# Minibinder edits against a plasmid stabilization protein

The target, a plasmid stabilization protein from Pseudomonadota: MRVRLSRRAETDLIEITDFIALDNSERASEFEDGLLEHAHKIAQAPLGYVERPELKKGIRSCAHGAYVIFFTIDDQGVRIERILHGARDLGSSRDSVAPRTSDAELL

The 85-residue starting binder: DEEYYELDMIIRLKSRFRDKLMKAFKDAKSREELREALRELRDNGEFFLDDFADEVKSDKAREFFLRIINRMYDIYDDLIEKRKR

The site combined target strand residues V3, R4, L5 and R79 with a helical surface bearing hydrophobic side chains (L13, I14, L22, L36) and acids (E10, D18, E32). The binder's N-terminal loop lay along the first strand, and its helices 1 and 3 covered the helical surface.

All structures and binding outcomes here were computed, with no lab measurements. Each design was made from and compared with the best so far, called the template. Residues belong to the binder unless marked as the target's.

## Design 1

Y4→N / R67→Q / Y76→R underperformed badly in silico and gave no reliable pose. Loop residue Y4 had rested on target R4, L5 and R79, and Y76 of helix 3 on target D18 and L22, while R67 had sat near the like-charged target R7. Losing two aromatic surfaces may have outweighed any relief of repulsion.

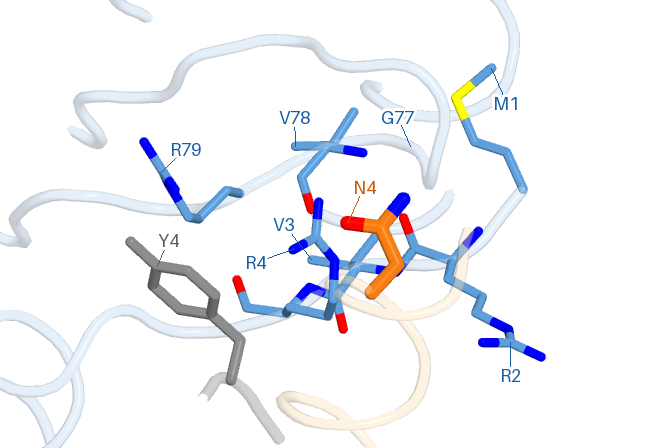
Y4→N laid onto the template's pose near target R4 and R79, with the old side chain gray, the new one orange and target residues blue. In every panel, a dashed line is a polar contact in that particular model; the text counts only contacts that most of the models share.

## Design 2

K14→R, in helix 1, matched the template in silico. Arginine kept lysine's packing on target L13 and I14, hydrogen bond to target T17 and salt bridge to target D18. An added bridge to target E32 brought no evident benefit, and lysine stayed.

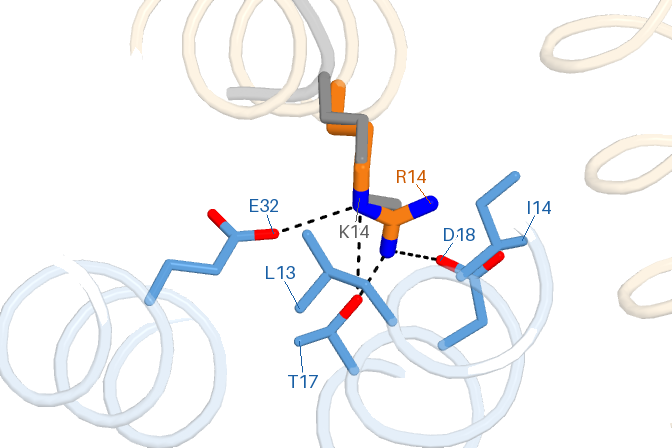
K14→R with target L13, I14, T17, D18 and E32.

## Design 3

Y4→E / S15→R / D77→N outperformed the starting binder in silico and became the template. E4 replaced aromatic packing with salt bridges to target R4 and R79. In helix 1, S15 had only grazed target E32, whereas R15 bridged to target E32 and D33 and hydrogen-bonded to the backbone of target S29. Position 77 made no lasting contact either way. Matching charges at two sites probably helped, though neither edit was tested alone.

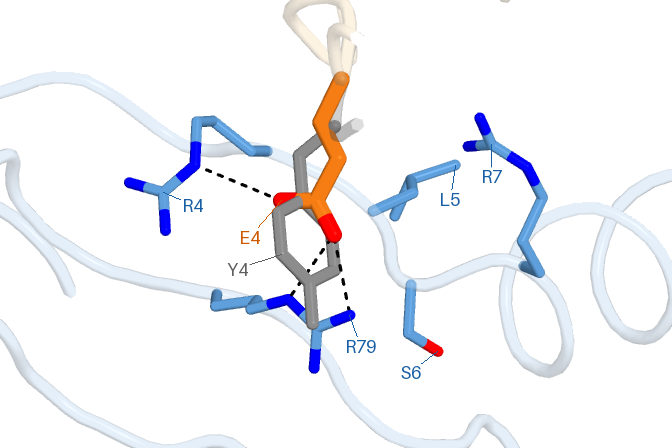
Y4→E with target R4, L5 and R79.

## Design 4

With E2→A / K14→P / R67→E, the design underperformed by a wide margin in silico. A2 lost a salt bridge to target R7, and E67 gained one while giving up arginine's bridge to target E10. P14 kept none of lysine's contacts, and L7 slipped off target V3 and L35. Proline, lacking a backbone NH, may have distorted helix 1.

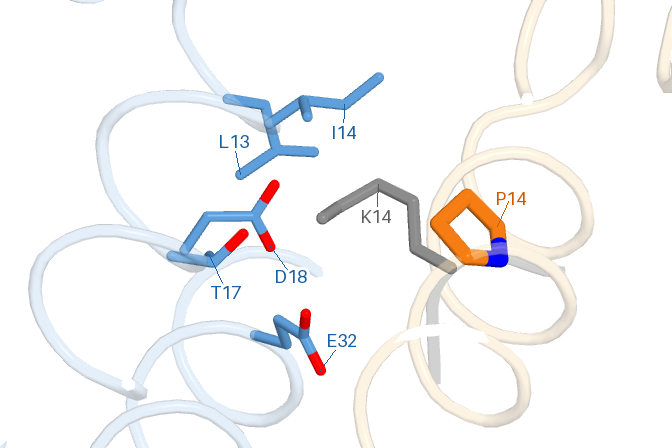
K14→P with target L13, I14, T17, D18 and E32.

## Design 5

E3→V / R18→Q / I75→Y / I80→W came out level in silico and was not kept. In helix 1, Q18 traded arginine's bonds to target S29 and E32 for a hydrogen bond to target D18. In helix 3, Y75 kept target D18 but lost target I14 and E15. V3 and W80 had no stable partner. New packing by M22 on target A21 and L22 may have offset the losses.

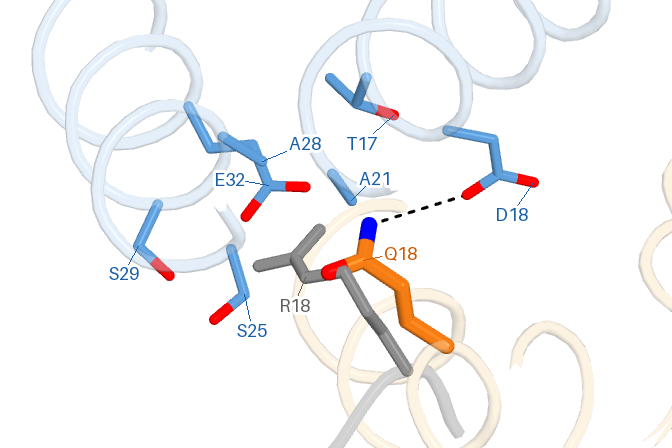
R18→Q with target D18, A21, S29 and E32.

## Design 6

E2→Q / L7→R / K14→W severely underperformed in silico, with no dependable pose. L7, early in helix 1, had nestled among target V3, L5, L35 and L36, a poor setting for a charge. Tryptophan may also have crowded position 14, and Q2 could not retain the salt bridge to target R7. The effects could not be separated.

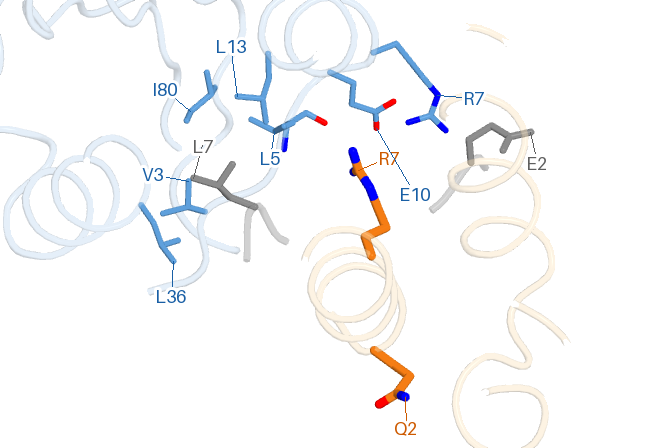
L7→R and E2→Q laid onto the template's pose near target V3, L5, R7 and L36.

## Design 7

The single edit Y76→H underperformed in silico. Histidine still hydrogen-bonded to target D18 but no longer reached target L22, and I75 and L79 came away from target D18. Despite gains elsewhere, tyrosine's larger ring appeared better at seating this end of helix 3.

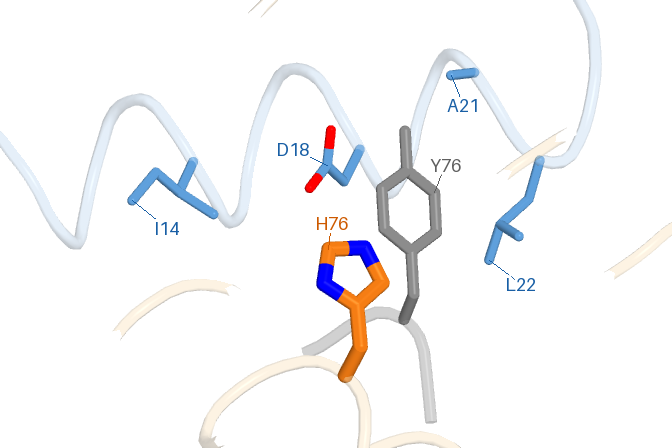
Y76→H with target D18 and L22.

## Design 8

E3→V alone made no appreciable difference in silico. Neither side chain held a contact with the target from this loop position, and the template kept E3.

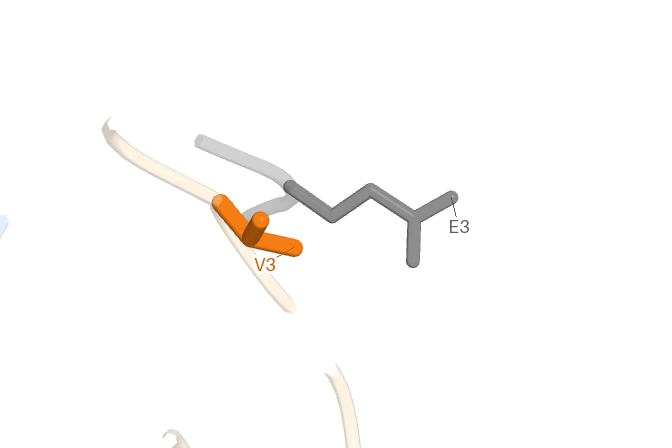
E3→V, with no target residue close enough to draw.

## Design 9

F64→H, in helix 3, outperformed the template in silico and was carried forward. Phenylalanine had only brushed target E10, while histidine packed against and hydrogen-bonded to both target R7 and E10. A ring able to donate and accept hydrogen bonds seemed to suit this charged pair, even though R67 lost its salt bridge to target E10.

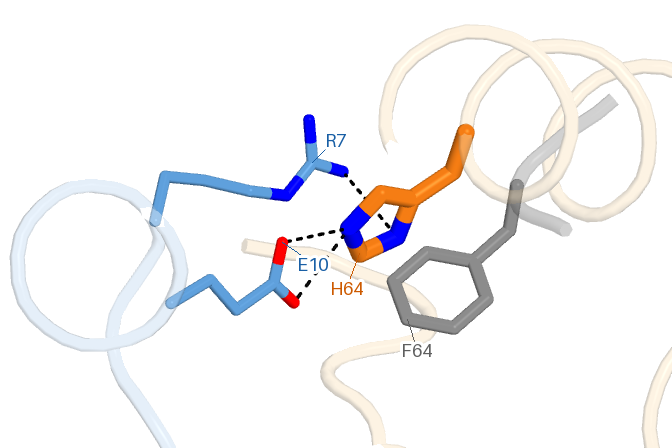
F64→H with target R7 and E10.

## Design 10

K14→H / R15→W / L79→I underperformed in silico. H14 left target I14, T17 and D18 and bonded to target E32. W15 hydrogen-bonded to target D33 but forfeited both of arginine's salt bridges. In helix 3, I79 touched only target A21, where leucine had covered target D18, F19 and L22. Lost charge pairing and lost packing could both have contributed.

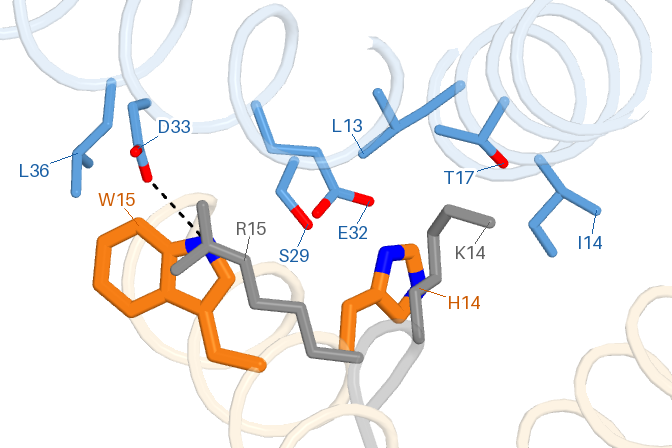
K14→H and R15→W with target I14, T17, E32 and D33.

## Design 11

In silico, E6→R / R15→Q / R18→K / I68→V underperformed heavily. In the loop, R6 turned a salt bridge with target R2 into a meeting of like charges. Q15 and K18 retained some hydrogen bonding but no salt bridges to target E32 or D33, and the shorter V68 hardly reached target E10. Together, the edits probably undid much of the charge complementarity.

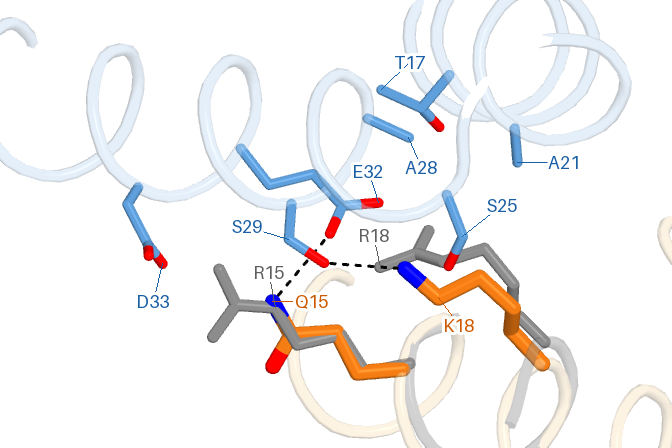
R18→K and R15→Q with target S29, E32 and D33.

## Design 12

E4→L / Y5→E / I11→L / I68→Y greatly underperformed in silico, and no pose could be trusted. Leucine could not replace E4's salt bridges to target R4 and R79. Y5 had paired backbones with target L5, I11 had lain on target E32 and I68 on target E10. Without a pose, the roles of those edits remained unclear.

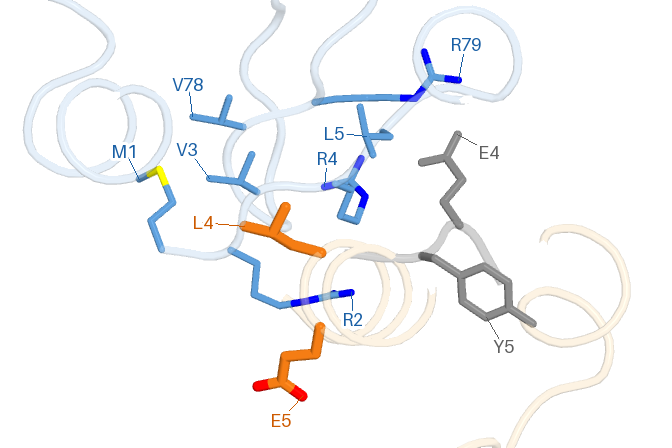
E4→L and Y5→E laid onto the template's pose near target R4, L5 and R79.

## Design 13

D8→I / M22→A / H64→N underperformed the template in silico. In helix 1, I8 gained packing on target L36, while A22 lost target A21. N64 kept none of histidine's contacts with target R7 and E10, although R67 recovered its salt bridge. Polarity alone was apparently not enough at 64, but the truncation at 22 may have shared the cost.

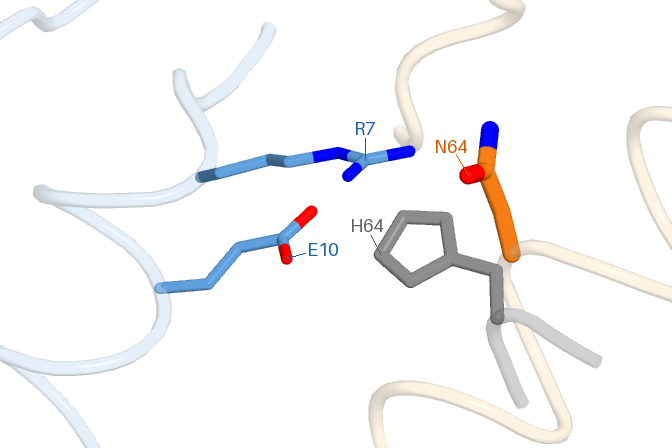
H64→N with target R7 and E10.

## Design 14

D8→E / I10→V / D78→K outperformed in silico, and all three edits entered the template. The longer E8 packed on target L36, which aspartate had only skimmed, and I11 gained that contact too. V10 kept target L5 but released target E10, and position 78 stayed off the interface. Helix 1 may have settled more closely on target L36.

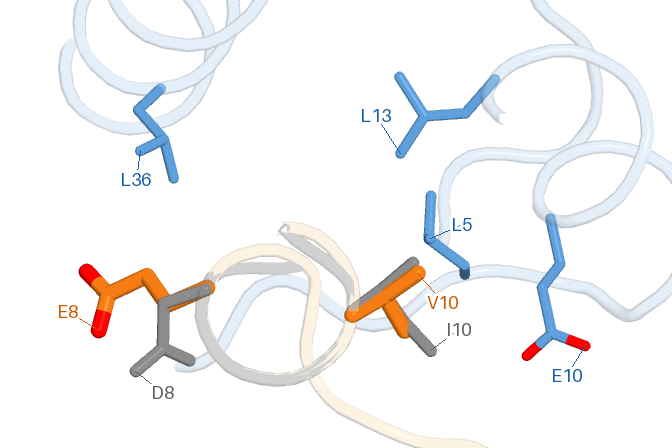
I10→V and D8→E with target L5, E10 and L36.

## Design 15

L79→R on its own underperformed in silico. Leucine had covered target D18, F19 and L22. Arginine kept only the last and formed no salt bridge with the nearby acid, while F25 lost target L22. This patch seemed to prefer leucine's hydrophobic shape to a charge.

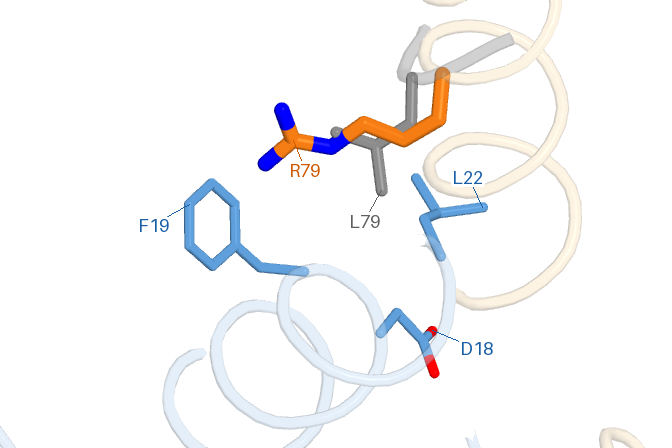
L79→R with target D18, F19 and L22.

## Design 16

E6→L also underperformed in silico. Leucine still lay against target R2, but the salt bridge was gone, and K14 and H64 lost some packing. As with arginine here in design 11, removing the acid was the likely cost.

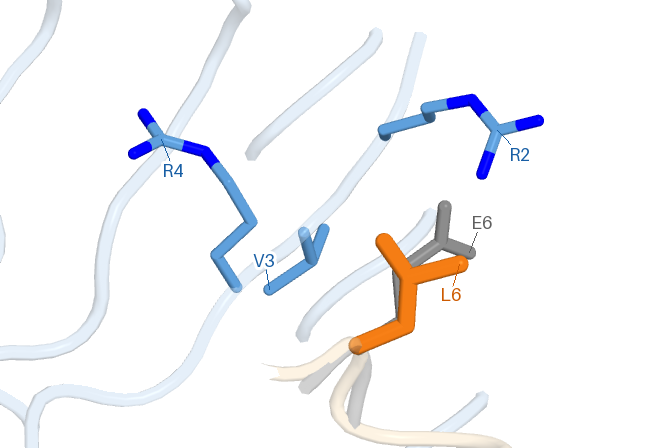
E6→L with target R2, V3 and R4.

## Design 17

Y5→Q / R15→M / M22→R sharply underperformed in silico, leaving no credible pose. Methionine could not reproduce R15's salt bridges to target E32 and D33. R22 put a charge where methionine had touched target A21, and Q5 removed the ring from a residue paired with target L5. Any of these might have mattered.

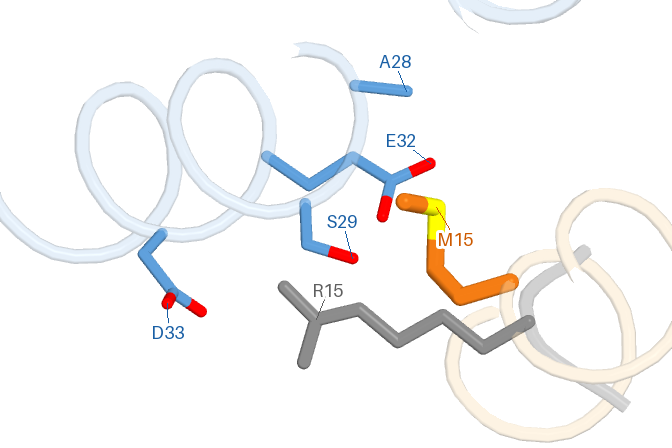
R15→M laid onto the template's pose near target S29, E32 and D33.

## Design 18

E2→K / Y5→F / K14→L / I68→L outperformed the template in silico and was adopted. L14 gave up lysine's bonds to target T17 and D18 but still packed on target L13 and I14. F5 kept the backbone bond to target L5, L68 stayed on target E10, and position 2 had no lasting partner before or after. The contacts did not explain the gain, though leucine is a natural fit for that hydrophobic pair.

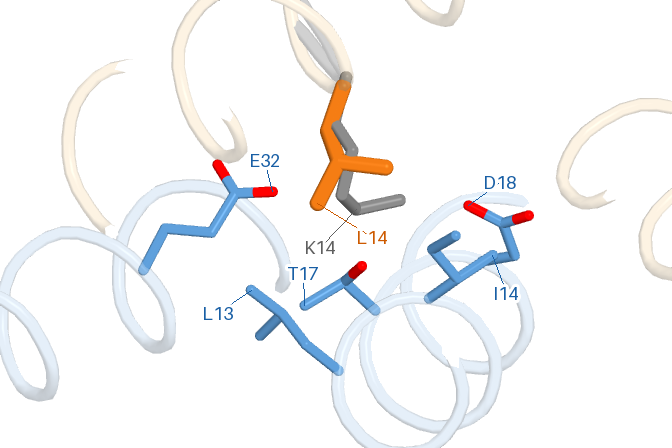
K14→L with target L13, I14, T17 and D18.

## The resulting binder

Design 18 was the best overall: DKEEFELEMVIRLLRRFRDKLMKAFKDAKSREELREALRELRDNGEFFLDDFADEVKSDKAREHFLRLINRMYDIYNKLIEKRKR

It combined the edits of designs 3, 9, 14 and 18 and far outperformed the starting binder in silico, with a confidently predicted interface.

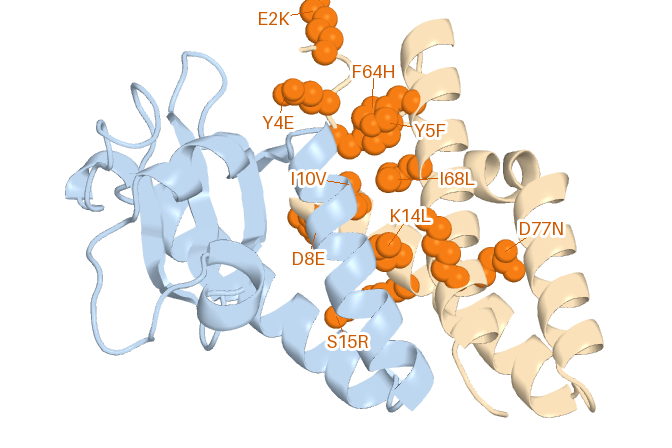
The final complex, with the target pale blue, the binder pale orange and side chains that differ from the start as orange spheres.

## What the predictions favored

Along the target's strand, the predictions favored acids at 4 and 6, facing target R4, R79 and R2. Positions 5 and 7 supplied backbone hydrogen bonds, and every retained design had an aromatic at 5 and leucine in the hydrophobic pocket at 7.

In helix 1, they favored arginine at 15 for target E32 and D33. R18 also bridged to target E32, though glutamine was tolerated there in one combination. Position 14 accepted leucine, lysine or arginine, each packing on target L13 and I14. In helix 3, single edits supported histidine at 64 for target R7 and E10, and tyrosine at 76 and leucine at 79 around target D18 and L22.

The predictions argued against removing the acid at 6, shrinking the ring at 76 to histidine or putting arginine at 79. On weaker evidence from combined edits, they also disfavored a charge at 7, proline or aromatic rings at 14, and giving up arginine at 15.